Designing a minibinder against crocodylidpoxvirus glutaredoxin 2

The surface that this binder covers on crocodylidpoxvirus glutaredoxin 2 is largely helical, with contributions from neighbouring strands and loops. It mixes aromatic and aliphatic side chains with polar and charged ones.

Target sequence: MVKLILVGKSYCAMCRFAHALLNQPAITDKYELLCVNSFSLFSKENCLDLIGADRAYGVLTNLNNDPRYKSGVMLFKEEGDGSVKLVDLTKQLTLAATYGTDSVSIPELVAAIDSA

Starting binder, 89 residues: GKKELVVDIKEIEKMNKKELKKFFKDMKKQFEKNSPELGSIFEFFFPDEDMVEEEKLDLLDFARESLKKKGEEDSDEFTFNLDYDDLLN

Computed backbone of the complex, before any changes:
């Protein structure tokens, strides 16, 4: 089962929206969801345990510097071969924040996760 | 220097808002000095100076959980290992 790793801050509204989107049965039936706070990425051992630094180093050093996505939340996808990719849910999070979680299409959410 | 950042859990628990702001500013400086390669992660998730009391709670939750996983639940000290250099090569 593909693993989703949601990293954020407990007080962040966008982290709550992301969790609400990902913690739906249609998503959790297909993906394993792990939620941790952002300090998990600040120590080598924890970073290795979460995203496998050997395979994820390119992601870590080339993290999205896109100024449009400054929500304080990141979503990683670990595929069956152990590779880790950054999932861009900017559109879905914007819709959830503006119109509510139920405004986000499940098939489109799955497509956003799978296209990463 | 040594690429580590040491956190005293009991001192963090006692800190007021002004002390927390200074602590997280000092933490940023230590991280930037010791782990410049991870700048984008740190910059993206840098502790928010307007939310330092909430950042404290996240830090303590992470530190306690990490110590529990190591079997070091009795320790008052958590160390961030910032030395990623051996993984680059």

All structures here come from modelling, and all effects on binding are computed from them rather than measured.

At the outset, the binder's third helix lies against target F42, L60 and L63 and reaches target Y69 to M74. Its fourth helix runs past target K9, Y11 and F39, while its second strand and tail follow target S43 to L48 and reach target Y57. Each mutant is built on and compared with the baseline, the best design so far. Residues belong to the binder unless labelled as the target's.

1. L59->A with Y84->F has a strongly negative predicted effect. A59 still touches target F39 from helix 4, though with a smaller side chain. In the tail, Y84 hydrogen-bonds to the backbone of target K44, whereas F84, lacking the hydroxyl, settles against target F42 and L60. The nearby strand also loses contact with target S43. Either replacement could account for the decline.

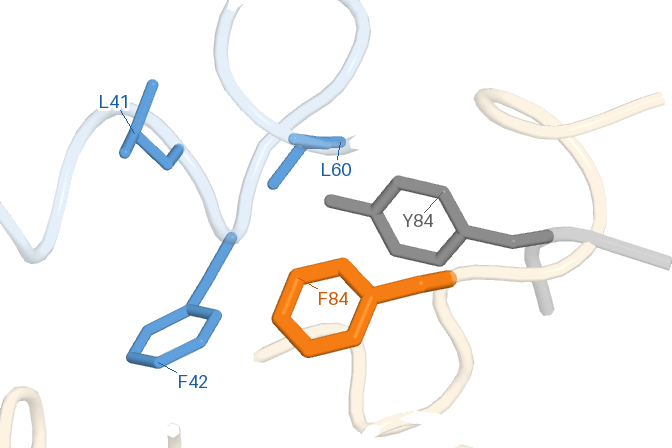
Y84->F near target L41, F42 and L60, with the old binder overlaid on the new pose, the old side chain in gray, the new one in orange and target residues in blue. Each close-up shows one of several predicted models, with close polar atoms joined by dashes; the text goes by what most predictions agree on, which may be fewer bonds.

2. The mutant carrying F44->E, E55->L and L88->Y underperforms in silico. F44 spreads across target Y69, K70 and G72 to M74, of which glutamate retains only target K70. L55 touches target F39 but cannot reproduce E55's salt bridge to target K9 or its hydrogen bond to target Y11. Y88 meets target Y57 as leucine does, so the visible losses lie at the other two positions.

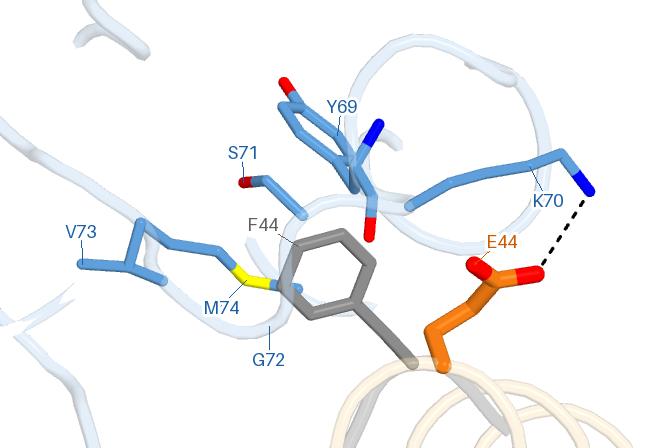
F44->E beside the target segment from Y69 to M74.

3. For F44->L with F45->E, the predicted effect is about neutral, and the starting design remains the baseline. L44 keeps only target Y69. E45 gives up most of the phenylalanine's packing, including target V7, L41 and F42, but forms a salt bridge with target K9 and hydrogen bonds to target S38 and Y69. These polar interactions may offset the lost hydrophobic contact.

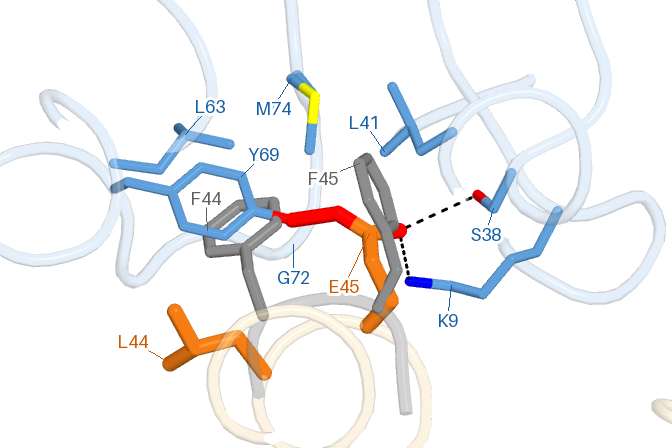
F45->E and F44->L among target residues including K9, S38, Y69 and M74.

4. E55->G together with N81->R underperforms in silico. Glycine removes the interactions with target K9 and Y11, and is generally unfavorable within a helix. R81 preserves the backbone pairing with target K44 and forms a salt bridge to target E45, but loses the hydrogen bond to target S43. The new charge pair apparently cannot make up for what is surrendered.

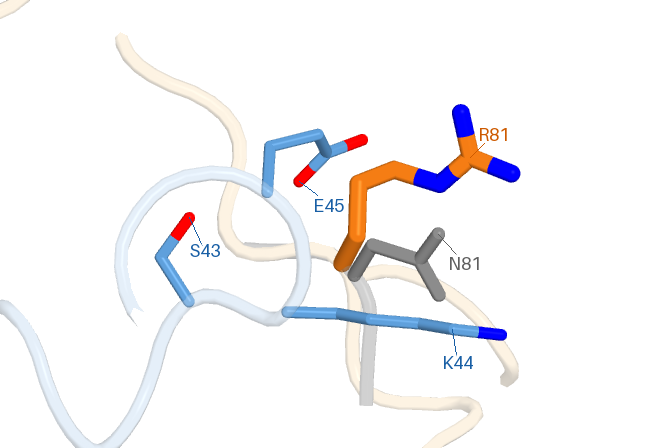
N81->R alongside target S43, K44 and E45.

5. Combining F44->K, F46->Y and L82->F gives a positive predicted effect, and all three enter the baseline. Where F46 only grazes target K9, Y46 lies against target K9, S38 and F39 and hydrogen-bonds to that serine, a good use of a ring with a polar tip. F82 makes fuller contact with target F42 than leucine does. K44 trades broad aromatic packing for a hydrogen bond to the backbone of target D66, while keeping target M74. No single replacement can be given the credit.

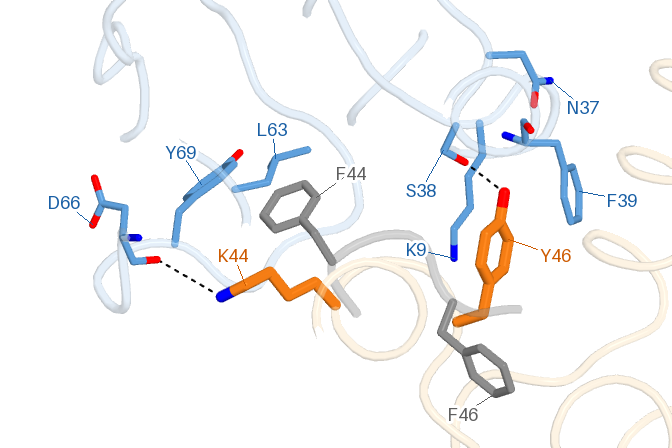
F44->K and F46->Y with target residues including K9, S38, F39 and D66.

6. With F31->R, Y46->E and E54->R, the design underperforms badly in silico. E46 has no stable target contact, so the tyrosine's packing and hydrogen bond are gone. R31 hardly reaches target F42, against which F31 rests, and R54 largely withdraws from target Y11. L38 and I41 also lose target F42, suggesting that the hydrophobic cluster around this ring is disturbed.

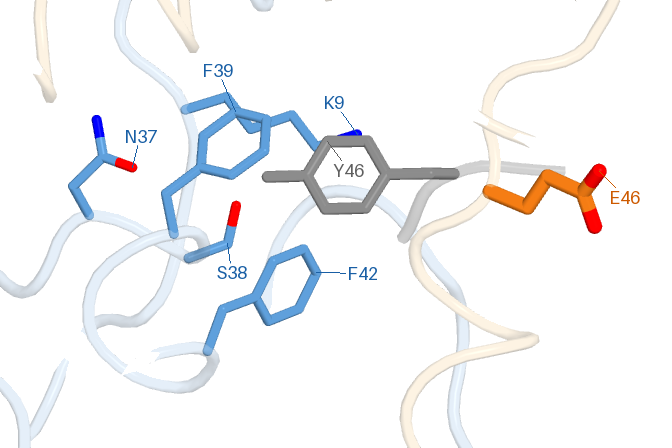
Y46->E near target K9, S38 and F39.

7. The predicted effect of I41->Y plus L88->W is negative. Y41 retains the isoleucine's partners, target F42, L60, L63 and N64, and adds a hydrogen bond to the backbone of target L60. W88 extends the tail's reach from target Y57 to target L60 and T61. Although E37 loses target N64, the contacts mostly expand and do not explain the result.

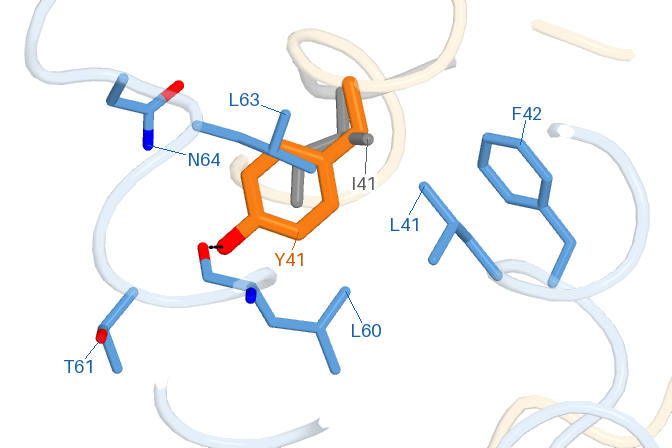
I41->Y amid target F42, L60, L63 and N64.

8. Pairing F42->L with L57->T yields a mutant that underperforms in silico. The binder's L42 still meets target F42, but the pairing is no longer aromatic. T57 drops the leucine's contact with target Y11, and its branched side chain is less suited to a helix. Y46 also loses its hydrogen bond to target S38, so part of the cost may be indirect.

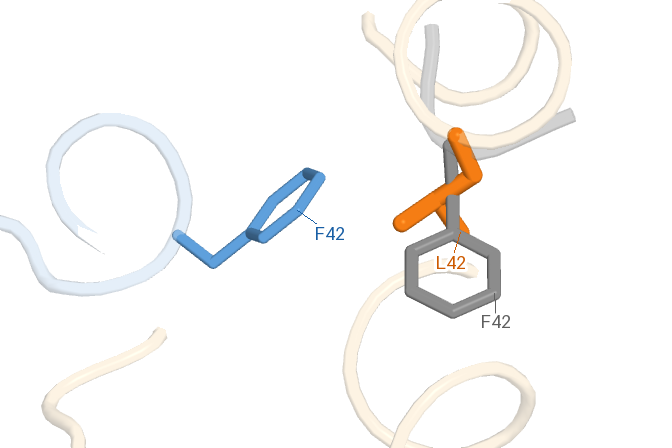
Binder F42->L next to target F42.

9. L59->A with Y84->I underperforms by a wide margin in silico. Alanine again stays in touch with target F39. In this baseline, Y84 hydrogen-bonds to the backbone of target L41 and rests against target K44 and L60. I84 contacts target L41, F42 and K44, but its side chain has no hydrogen-bond donor. As in mutant 1, that loss cannot be separated from the shortening of L59.

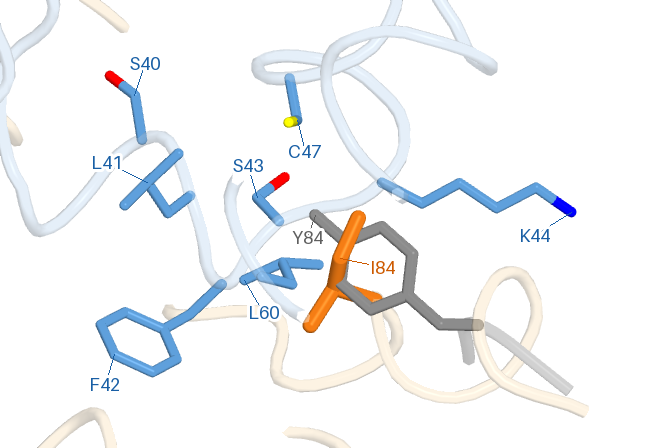
Y84->I with target residues including L41, F42, K44 and L60.

10. For D58->L, D61->L and D86->W, the predicted effect is large and negative. D58 hydrogen-bonds to target S10 and N37, and D61 to target Y11. L58 fits against the same region without those bonds, while L61 disengages. W86 exchanges a salt bridge to target K44 for contact with target Y57, which L88 loses. Hydrophobic bulk seems a poor substitute for this set of polar interactions.

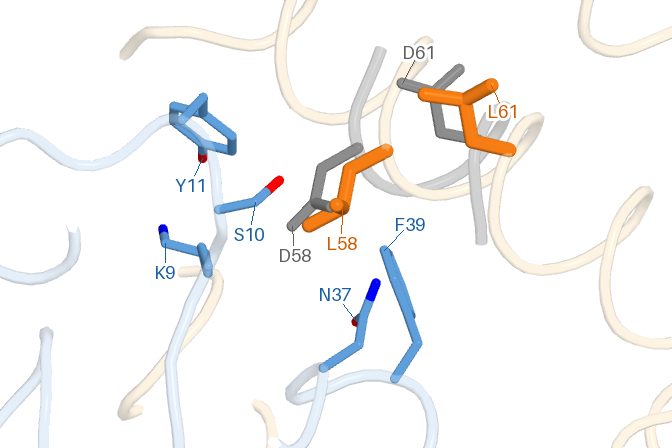
D58->L and D61->L beside target S10, Y11, N37 and F39.

11. F78->R, Y84->V and L88->V together have a strongly negative predicted effect. F78 only skims target S43 and N46, and arginine finds no lasting partner. V88 keeps target Y57 and adds target L60. The clearest loss is at V84, which retains neither the tyrosine's packing nor its bond to the target backbone. With L59 intact here, suspicion of position 84 grows, though it is not isolated.

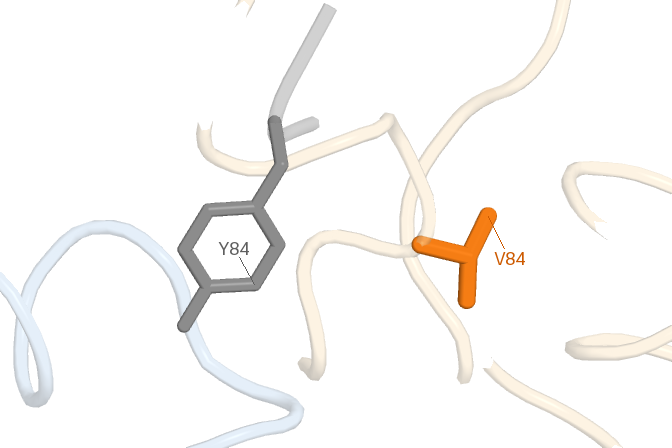
Y84->V, with the old binder overlaid on the new pose and no target residue near enough to be drawn.

12. The Y46->E and E55->A mutant underperforms in silico. E46 leaves target S38 and F39 and only brushes target K9. A55 touches target Y11 but forfeits the salt bridge to target K9, which the new glutamate does not take over. The result fits a preference for a ring at position 46, an acid at position 55, or both.

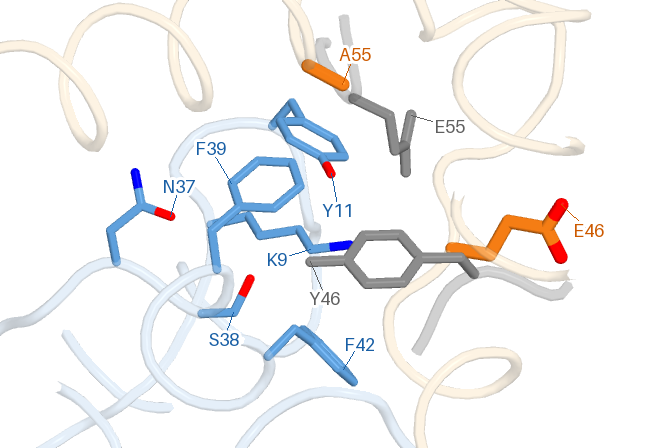
Y46->E and E55->A near target K9, Y11, S38 and F39.

13. Introducing F31->L, K44->R and L59->Q produces a sharply negative predicted effect. L31 and Q59 retain target F42 and F39, respectively. R44 keeps the bond to the backbone of target D66 and adds hydrogen bonds to target L63 and S71. The contacts offer little explanation, although D58 loses packing against target S10 and Y11. Removing a ring and putting an amide in a hydrophobic position may impair the binder's own core.

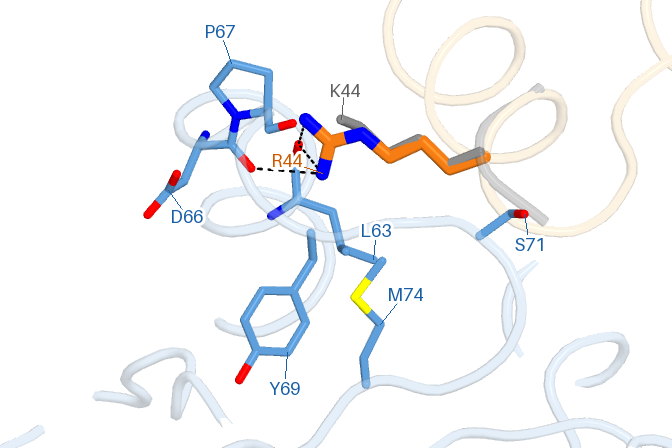
Binder K44->R with target residues including L63, D66 and S71.

14. F82->M combined with L87->M underperforms in silico. M87 engages target L48, A56 and Y57, where leucine makes little contact, but neighbouring L88 loses target Y57. M82 keeps only a glancing touch on target F42. A flexible chain may cover that ring less effectively than phenylalanine does.

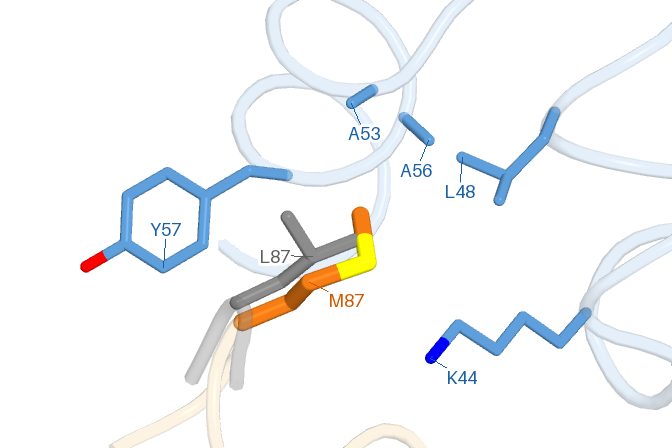
L87->M beside target L48, A56 and Y57.

15. For S40->Q, I41->L and D83->A, the predicted effect is negative. Q40, like serine, scarcely reaches target N64. L41 contacts target L41 and F42 but leaves target L60, L63 and N64, suggesting that shape matters even between isomers. A83 loses the backbone hydrogen bond with target K44, which may loosen the tail.

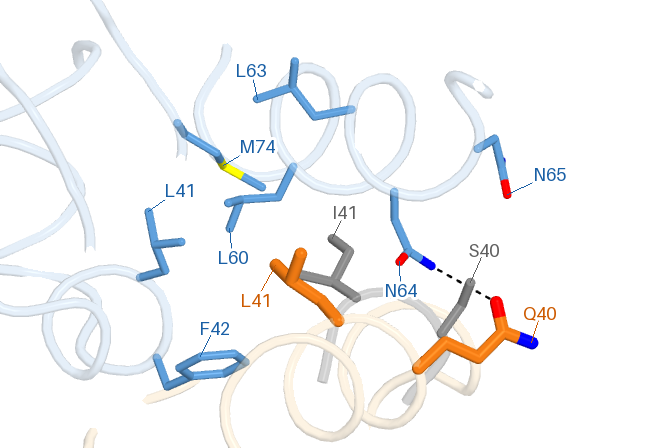
Binder I41->L and S40->Q near target L41, F42, L60, L63 and N64.

16. F78->Y with Y84->W performs about level with the baseline in silico and is not carried forward. Y78 gains a hydrogen bond to target S43. W84 preserves the bond to the backbone of target L41 and spreads onto target C47, L48, A56 and Y57, while D86 loses its salt bridge to target K44. Like tyrosine, tryptophan combines a ring with a hydrogen-bond donor, which may be why it is tolerated.

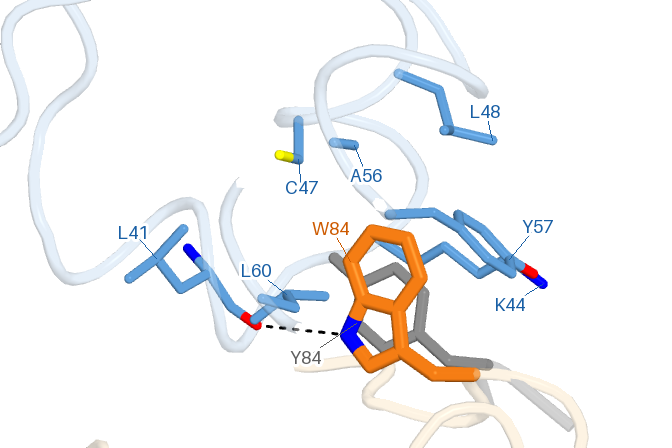
Y84->W among target residues including L41, K44, L48, Y57 and L60.

17. The mutant with E37->L and P47->G outperforms the baseline in silico and takes its place. E37 touches target N64, and leucine keeps that contact while adding target L60, plausibly extending the hydrophobic face of helix 3. Neither proline nor glycine at position 47 has a persistent target contact, so any contribution there probably comes through the backbone. The two effects are not separated.

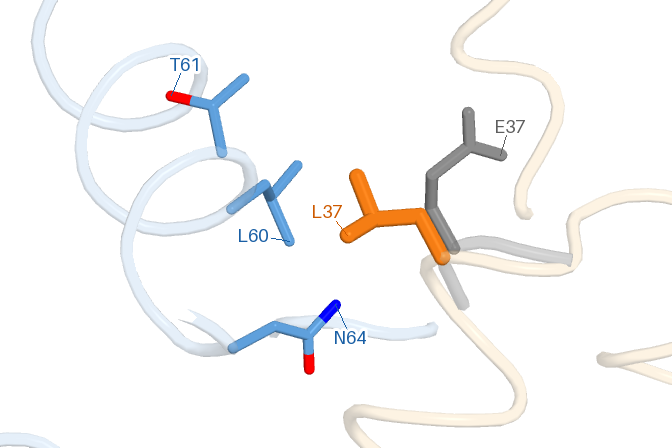
E37->L next to target L60, T61 and N64.

The best design overall is mutant 17, which far outperforms the starting binder in silico. It carries E37->L, F44->K, F46->Y, P47->G and L82->F.

Final sequence: GKKELVVDIKEIEKMNKKELKKFFKDMKKQFEKNSPLLGSIFEKFYGDEDMVEEEKLDLLDFARESLKKKGEEDSDEFTFNFDYDDLLN

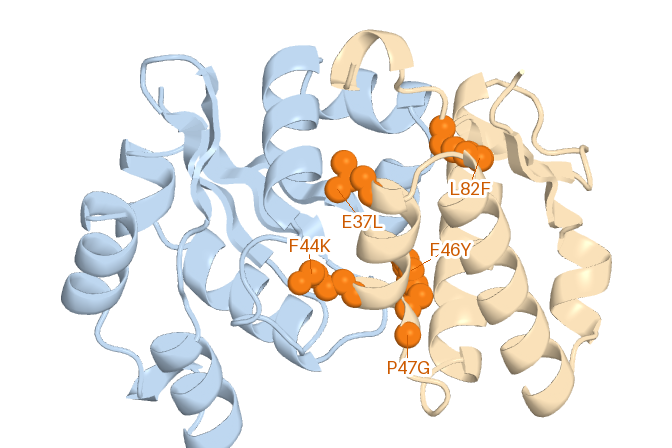
The final complex, with the target in pale blue, the binder in pale orange and the side chains that differ from the start as orange spheres.

Because the replacements come in groups, preferences at single positions remain inferences. The predictions favor a hydrophobic centre, with F31, L38, I41, F42 and F80 surrounding target F42, and F24, L59 and F62 covering target F39. Beside this centre they favor tyrosine at 46, which both packs and hydrogen-bonds to target S38, and leucine at 37 with isoleucine at 41 against target L60. F82 belongs to a favorable combination, although its contact with target F42 does not persist in the final model.

Around the edge, the predictions favor matched polar groups: E55 for target K9, D58 for target S10 and N37, D61 for target Y11, and backbone hydrogen bonds linking N81 and D83 to target K44. Position 84 does best with an aromatic side chain that can donate a hydrogen bond to the target backbone. Positions 44 and 45 appear able to accept charge when it finds polar partners.

The combinations to avoid, on these predictions, are those that shrink L59 or make it polar, remove the ring at 31, 42, 46 or 82, remove the donor at 84, or replace the acids at 55, 58 and 61 with nonpolar residues. Extra bulk and broader contact alone do not reliably improve predicted binding.